The target is a bacterial Gfo/Idh/MocA family oxidoreductase: MKKLRIGLVGAGRMGAFHAETIEKRLSGAELYAVADPVSGAAEKLIHTLGSSAKAYDNPLDMFKDSGVDGVVIASPARTHAENIIRAAQNGKAVFCEKPMAVTIEEADRVIQTVNEYNVPLQVGFNLL

The starting binder is a nanobody, numbered sequentially along its chain rather than by an antibody scheme: DVQLVESGGGLVQPGGSLRLSCAASGDISGIFAMGWYRQAPGKQRELVATIRINGNTNYADSVKGRFTISRDNAKNTVYLQMNSLRPEDTAVYYCNAGKIGLLLSVLEYWGQGTLVTVSS

Predicted complex (target, then binder):
Amino acid sequence: MKKLRIGLVGAGRMGAFHAETIEKRLSGAELYAVADPVSGAAEKLIHTLGSSAKAYDNPLDMFKDSGVDGVVIASPARTHAENIIRAAQNGKAVFCEKPMAVTIEEADRVIQTVNEYNVPLQVGFNLL
Amino acid sequence: DVQLVESGGGLVQPGGSLRLSCAASGDISGIFAMGWYRQAPGKQRELVATIRINGNTNYADSVKGRFTISRDNAKNTVYLQMNSLRPEDTAVYYCNAGKIGLLLSVLEYWGQGTLVTVSS
Repeated sequence: MKKLRIGLVGAGRMGAFHAETIEKRLSGAELYAVADPVSGAAEKLIHTLGSSAKAYDNPLDMFKDSGVDGVVIASPARTHAENIIRAAQNGKAVFCEKPMAVTIEEADRVIQTVNEYNVPLQVGFNLL
Repeated sequence: DVQLVESGGGLVQPGGSLRLSCAASGDISGIFAMGWYRQAPGKQRELVATIRINGNTNYADSVKGRFTISRDNAKNTVYLQMNSLRPEDTAVYYCNAGKIGLLLSVLEYWGQGTLVTVSS
């Protein structure tokens, strides 16, 4: 069976931890893409890992990549709800660090969107 | 949890065609890929073809140009069109699905298999 092709949102310290775990410790997943709006951040992480992943500046472009099966969201918490919603609208399974959202209104929108697009959502994601 | 039901197997002459079907039902949210494997008597099970939910396909070298995998998203069904069949294609054909599990794991599901016999 083929591996899960994972797009990572956020190339900061927690994102780097997830990227390394996916590349080196998981047998069922592979790092397919990394997105970070900070110029050069995604490329630097990919280079450090020796990965063949694609780099994106804008996560929205990564969510539209048909090669991505699911996304790991490791960006700042204030960005979680929008990234979940946009990924779900593009049919991507979502694995998101807690919290899912920072307001009740955002949480309701996340749940509504995930149900509408019928994509899996896992929150509190921890690869320890 | 996920049930896979194959159909379409049978006896066919060399050079003939068959179309296999595999219907997925149950808790199918999170299936990201489906495919076909085959096992001839006394042989190891081998990959035949896979299709990702995005439409990307992959084929074993032995079947390229003769077999086509396709998917009907509305019916949650994958098909294997087998043309120009040869005696060495004789095997039990198994449907397989990969589903997203917890913490980026992959859950595999298998059908019961359908027998294809290519013989004069």

The site includes the target's N-terminal stretch, M1 to R5, the nearby S66 and D69, a hydrophobic patch formed by I6, I22, L26, V72, F95 and L127, and the strand residue Q122. The binder's CDR1 and CDR2 meet the N-terminal stretch, while CDR3 reaches the patch and the strand. Every structure and binding effect described here is computed, and none is measured. Each mutant is built on and compared with the template, meaning the best design so far.

We begin with L104P in CDR3, where the binder's leucine rests against target I6, I22, L26, V72, F95, F125 and L127. The predicted affinity conferred by L104P trails far behind that of the template. The mutant has no reliable pose. Proline reaches less far than leucine and constrains the backbone, either of which could unseat the loop.

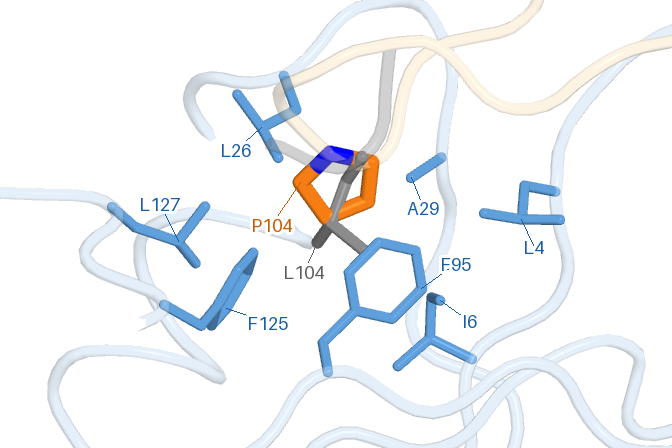
L104P beside target I6, L26, F95 and L127, with the old side chain gray, the new one orange and target residues blue. Each close-up shows one of several predicted models, with close polar atoms joined by dashes; a bond that most other predictions lack is treated as absent in the text.

The next mutant pairs A33I in CDR1 with G101S in CDR3. The binder's A33 has no steady contact, while its G101 makes a backbone hydrogen bond to target Q122. Together the substitutions render the binder far less potent in the prediction. No dependable pose emerges. Glycine may allow a backbone shape that serine disfavors, but this mutant cannot separate the two changes.

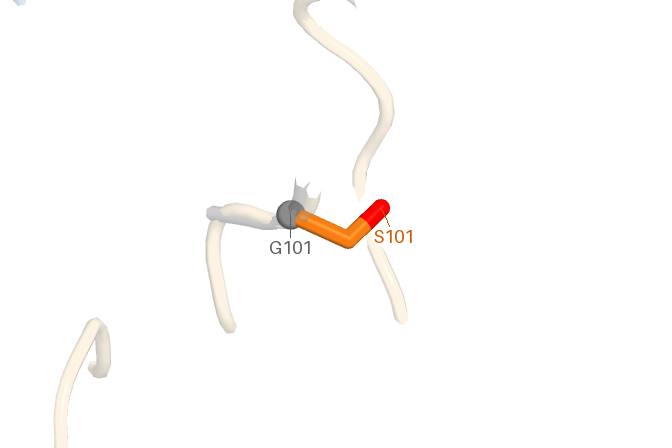
G101S, with no target residue close enough to be drawn.

A33I now comes with L103G, at a CDR3 residue whose backbone also hydrogen bonds to target Q122. The way I see it, the pair is a predicted gain for binding, and it becomes the template. I33 packs against target K2, and G103 keeps the Q122 bond, which needs no side chain. Binder N56 gains a hydrogen bond to target R5, while L104 loses touch with target F125. Neither substitution can take sole credit, but I33 is evidently tolerable, which casts suspicion on G101S in the previous mutant.

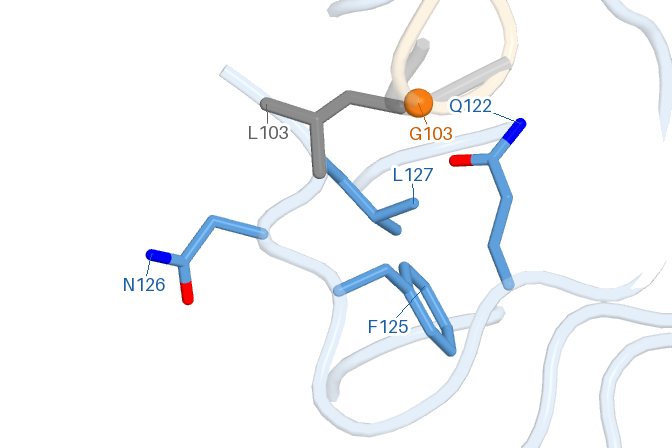
L103G near target Q122, F125, N126 and L127.

A97W enlarges a CDR3 alanine that makes no steady contact with the target. The A97W variant probably binds about as strongly as the template, which stays in place. Tryptophan finds no steady partner either, so its bulk seems to add nothing. Binder R52 and N54 lose some contacts, at no apparent net cost.

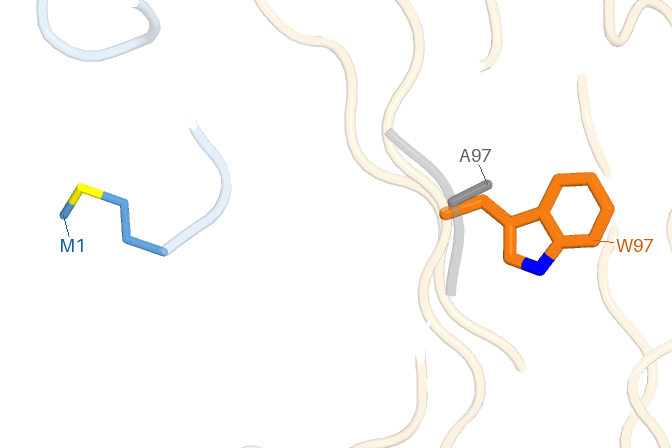
A97W with target M1.

R52W changes a CDR2 arginine that hydrogen bonds to the backbone of target K3, forms a salt bridge with D69, and packs against D69 and the like-charged R5. The affinity expected from R52W falls far short of the template's. The model cannot place this mutant with confidence. The broad, rigid indole may not fit where a flexible arginine does.

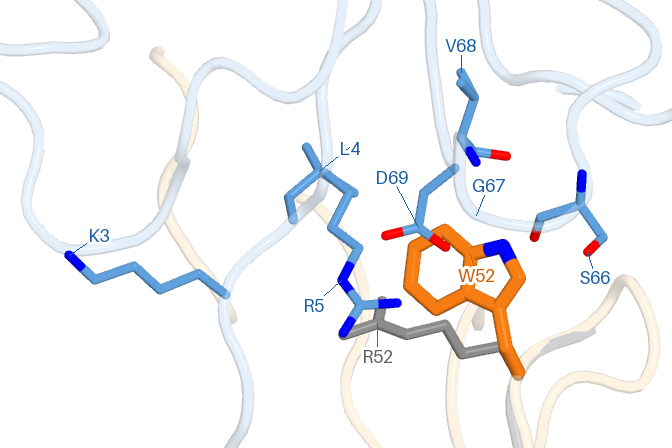
R52W laid onto the earlier design's pose, among target K3, R5, S66 and D69.

R52Y puts tyrosine in place of the same arginine, with its contacts to target K3, R5 and D69. In the model, R52Y renders the binder neither more nor less potent, and arginine is retained. Tyrosine preserves the K3 backbone bond and the packing on R5 and D69. Binder N54 gains a hydrogen bond to target R5 and loses one to the V68 backbone. Relief of repulsion from R5 may offset the lost salt bridge. Since a neutral aromatic works here, tryptophan's trouble is more likely shape than charge.

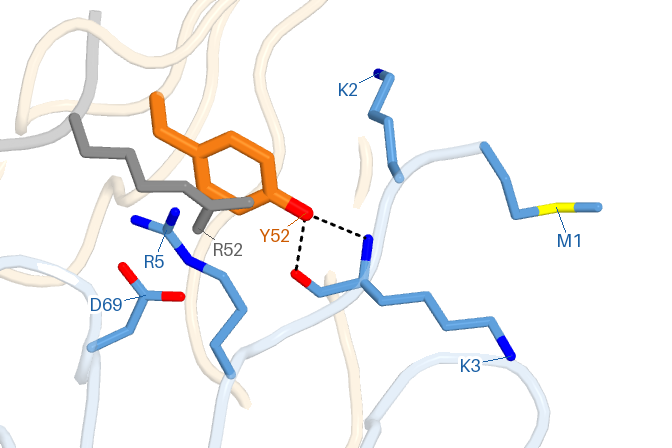
R52Y near target K2, K3, R5 and D69.

L104S returns to the binder leucine in the hydrophobic patch, which in this template also touches target A29. As I read the prediction, L104S is a large loss for binding. No convincing pose remains. A small polar serine would leave the patch unfilled and offer its hydroxyl few partners.

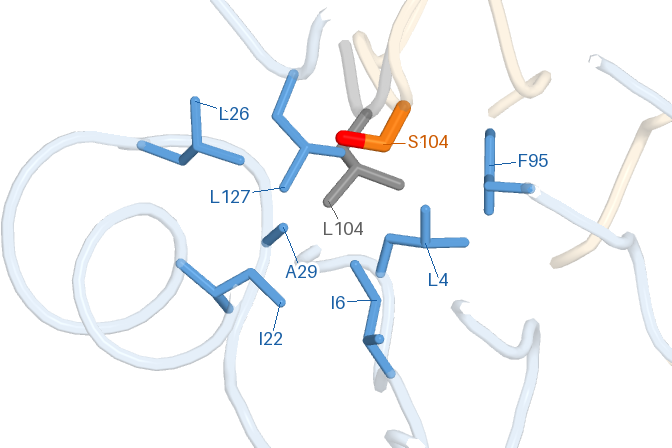
L104S facing target I6, I22, L26, F95 and L127.

S29F alters a CDR1 serine that only grazes target N118. The S29F variant probably binds more strongly, by the computed comparison, and is carried forward. The phenyl ring lies against target N118, V119 and P120, plausibly burying surface that serine cannot reach. Binder N54 gives up its bond to the target's V68 backbone.

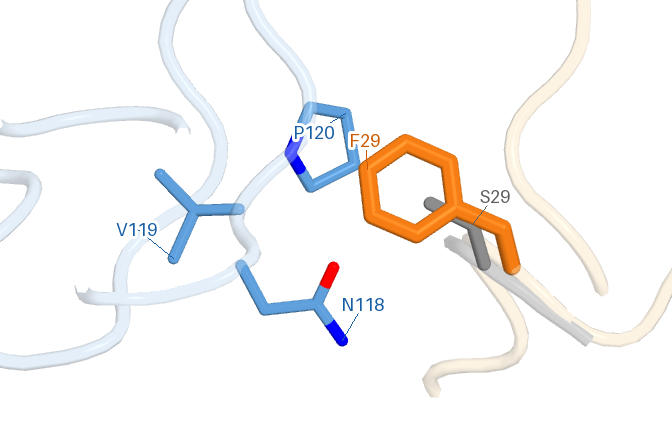
S29F beside target N118, V119 and P120.

G30I in CDR1 is combined with N96Y at the base of CDR3. The binder's G30 brushes target P120, and its N96 packs against and hydrogen bonds to target K2. The predicted affinity of this mutant lies far below that of the template. I30 packs on P120, and Y96 stays against K2 without the hydrogen bond, while binder F29 loses target V119. A stiffer CDR1 or crowding at position 96 could be responsible, and the contacts do not settle which.

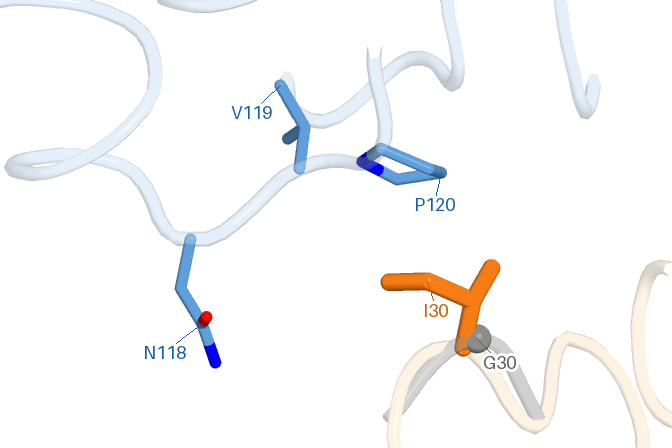
G30I beside target N118, V119 and P120.

N58E adds a negative charge at a CDR2 position with no steady target contact. N58E is predicted to render the binder more potent, and it joins the template. The glutamate forms salt bridges with target K2 and R5. Binder Y37 and N96 lose their hold on K2, while E108 packs against target M1. An acid between basic side chains seems to be worth more than the neutral contacts it displaces.

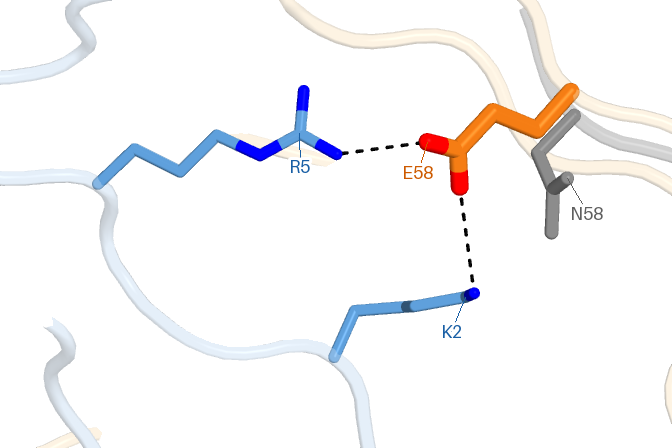
N58E with target K2 and R5.

F29G and E108Y arrive together. The binder's F29 lies against target N118, V119 and P120, and its E108, in CDR3, against M1. To my eye, the combination is a modelled gain for binding, and both substitutions are kept. G29 has no steady contact, but Y108 packs on M1 and hydrogen bonds to the backbone of target K2. Binder V106 and framework W110 gain packing on target L4 and M1 respectively, while F32 loses target D69 and L104 loses target A29. A closer fit around the target's N-terminus may outweigh the lost phenyl ring, though neither change is tested alone.

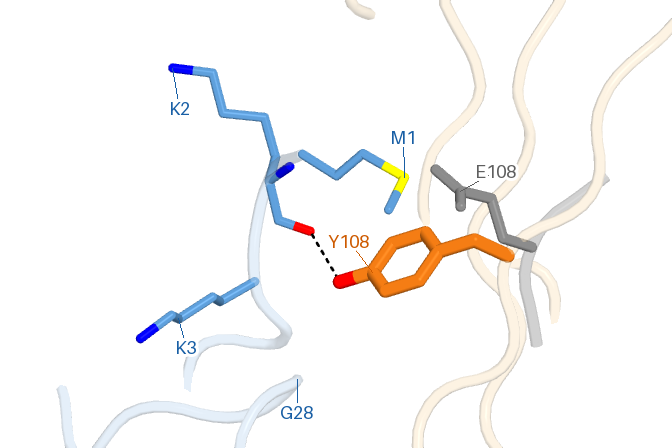
E108Y near target M1, K2, K3 and G28.

N96V replaces a binder asparagine that by now makes only glancing contact with target M1. The N96V variant is expected to bind less strongly, so asparagine stays. Valine packs against M1, and binder Y37 gains a hydrogen bond to the M1 backbone. These added contacts do not explain the decline.

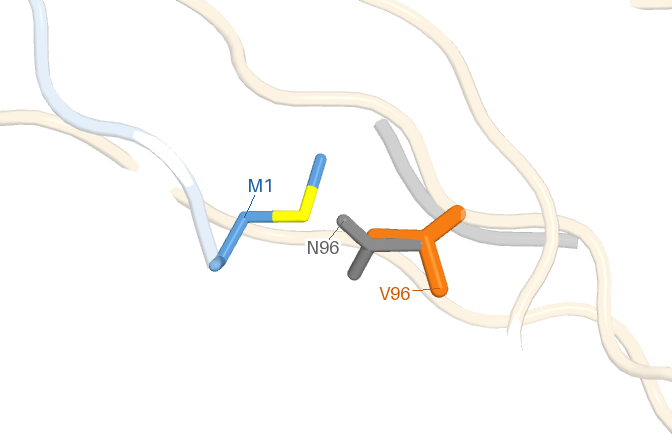
N96V next to target M1.

N96R is paired with L104P, changing both the binder asparagine at the edge of target M1 and the leucine in the hydrophobic patch. The computed affinity conferred by the pair trails the template's by a wide margin. R96 hardly reaches M1. P104 still touches target I6, L26, F95 and L127 but lets go of I22 and V72. Proline is the likelier cause, given its earlier result alone, although an arginine near the basic N-terminus may contribute.

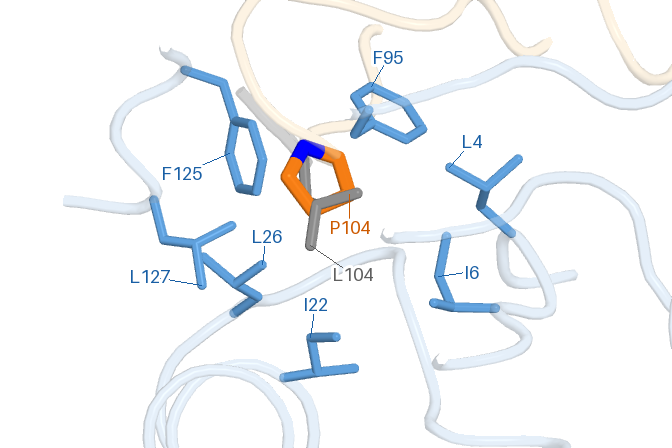
L104P among target I6, I22, L26, F95 and L127.

N54S shortens a CDR2 residue that hydrogen bonds to the backbone of target S66. N54S leaves the binder's predicted potency about where it was, and the template is unchanged. Serine makes the same bond and packs against S66. Binder N56 loses its own bond to S66, while F32 regains target D69. Either small polar residue appears to serve.

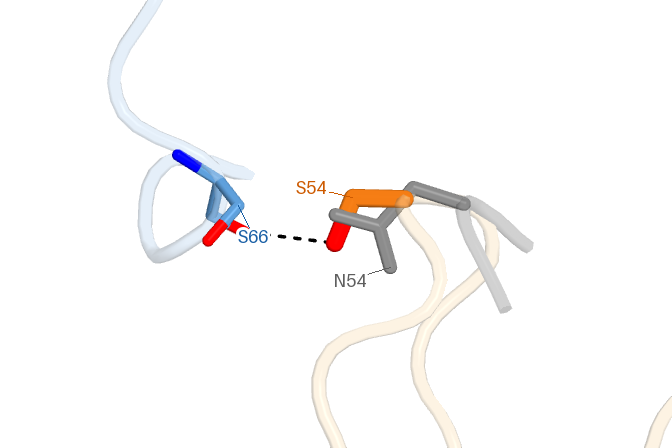
N54S beside target S66.

L104V trims the binder leucine that contacts target I6, I22, L26, V72, F95 and L127. The way I see it, L104V is a non-event for predicted binding, and leucine remains. Valine keeps I6, L26 and F95 and picks up target L128, while losing I22, V72 and L127. Unlike serine or proline, it offers a branched hydrophobic side chain on an ordinary backbone, which appears to be enough.

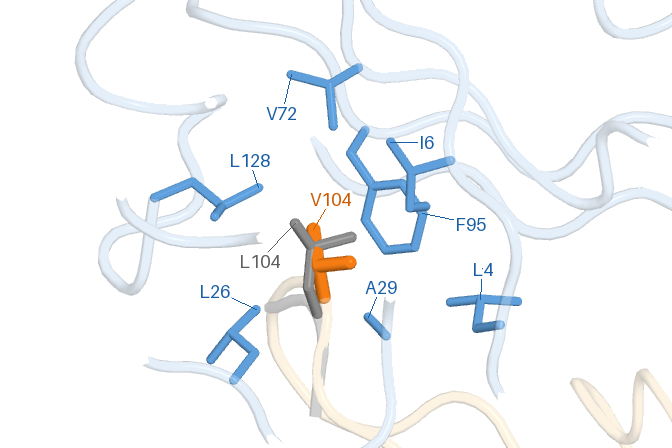
L104V near target I6, L26, F95 and L128.

The best design carries S29G, A33I, N58E, L103G and E108Y relative to the start. It has a confidently modelled interface and is predicted to bind far better than the starting nanobody: DVQLVESGGGLVQPGGSLRLSCAASGDIGGIFIMGWYRQAPGKQRELVATIRINGNTEYADSVKGRFTISRDNAKNTVYLQMNSLRPEDTAVYYCNAGKIGLGLSVLYYWGQGTLVTVSS

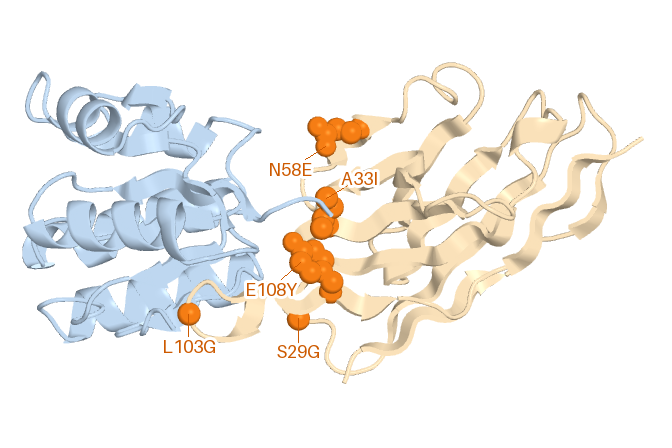
The final complex, with the target pale blue, the binder pale orange and the side chains that differ from the start as orange spheres.

Against this target, the predictions favor a branched hydrophobic residue at binder position 104, leucine or valine, seated on target I6, L26 and F95. Alongside it, I100 and V106 pack on target L4, and the backbones at 101 and 103 bond to Q122, with glycine at both in the best design. At the target's basic N-terminal stretch, they favor glutamate at binder position 58 for K2 and R5, arginine or tyrosine at 52 for K3, R5 and D69, and a small polar residue at 54 for S66. I33 against target K2 and Y108 against M1 also belong to favored designs, though each arrives with another substitution. Phenylalanine at binder position 29 helps on its own but proves dispensable alongside Y108, and extra bulk at 97 brings nothing.

The predictions argue against proline or serine at 104, tryptophan at 52 and valine at 96. G101S, G30I, N96Y and N96R deserve caution too, although each appears only in a double mutant.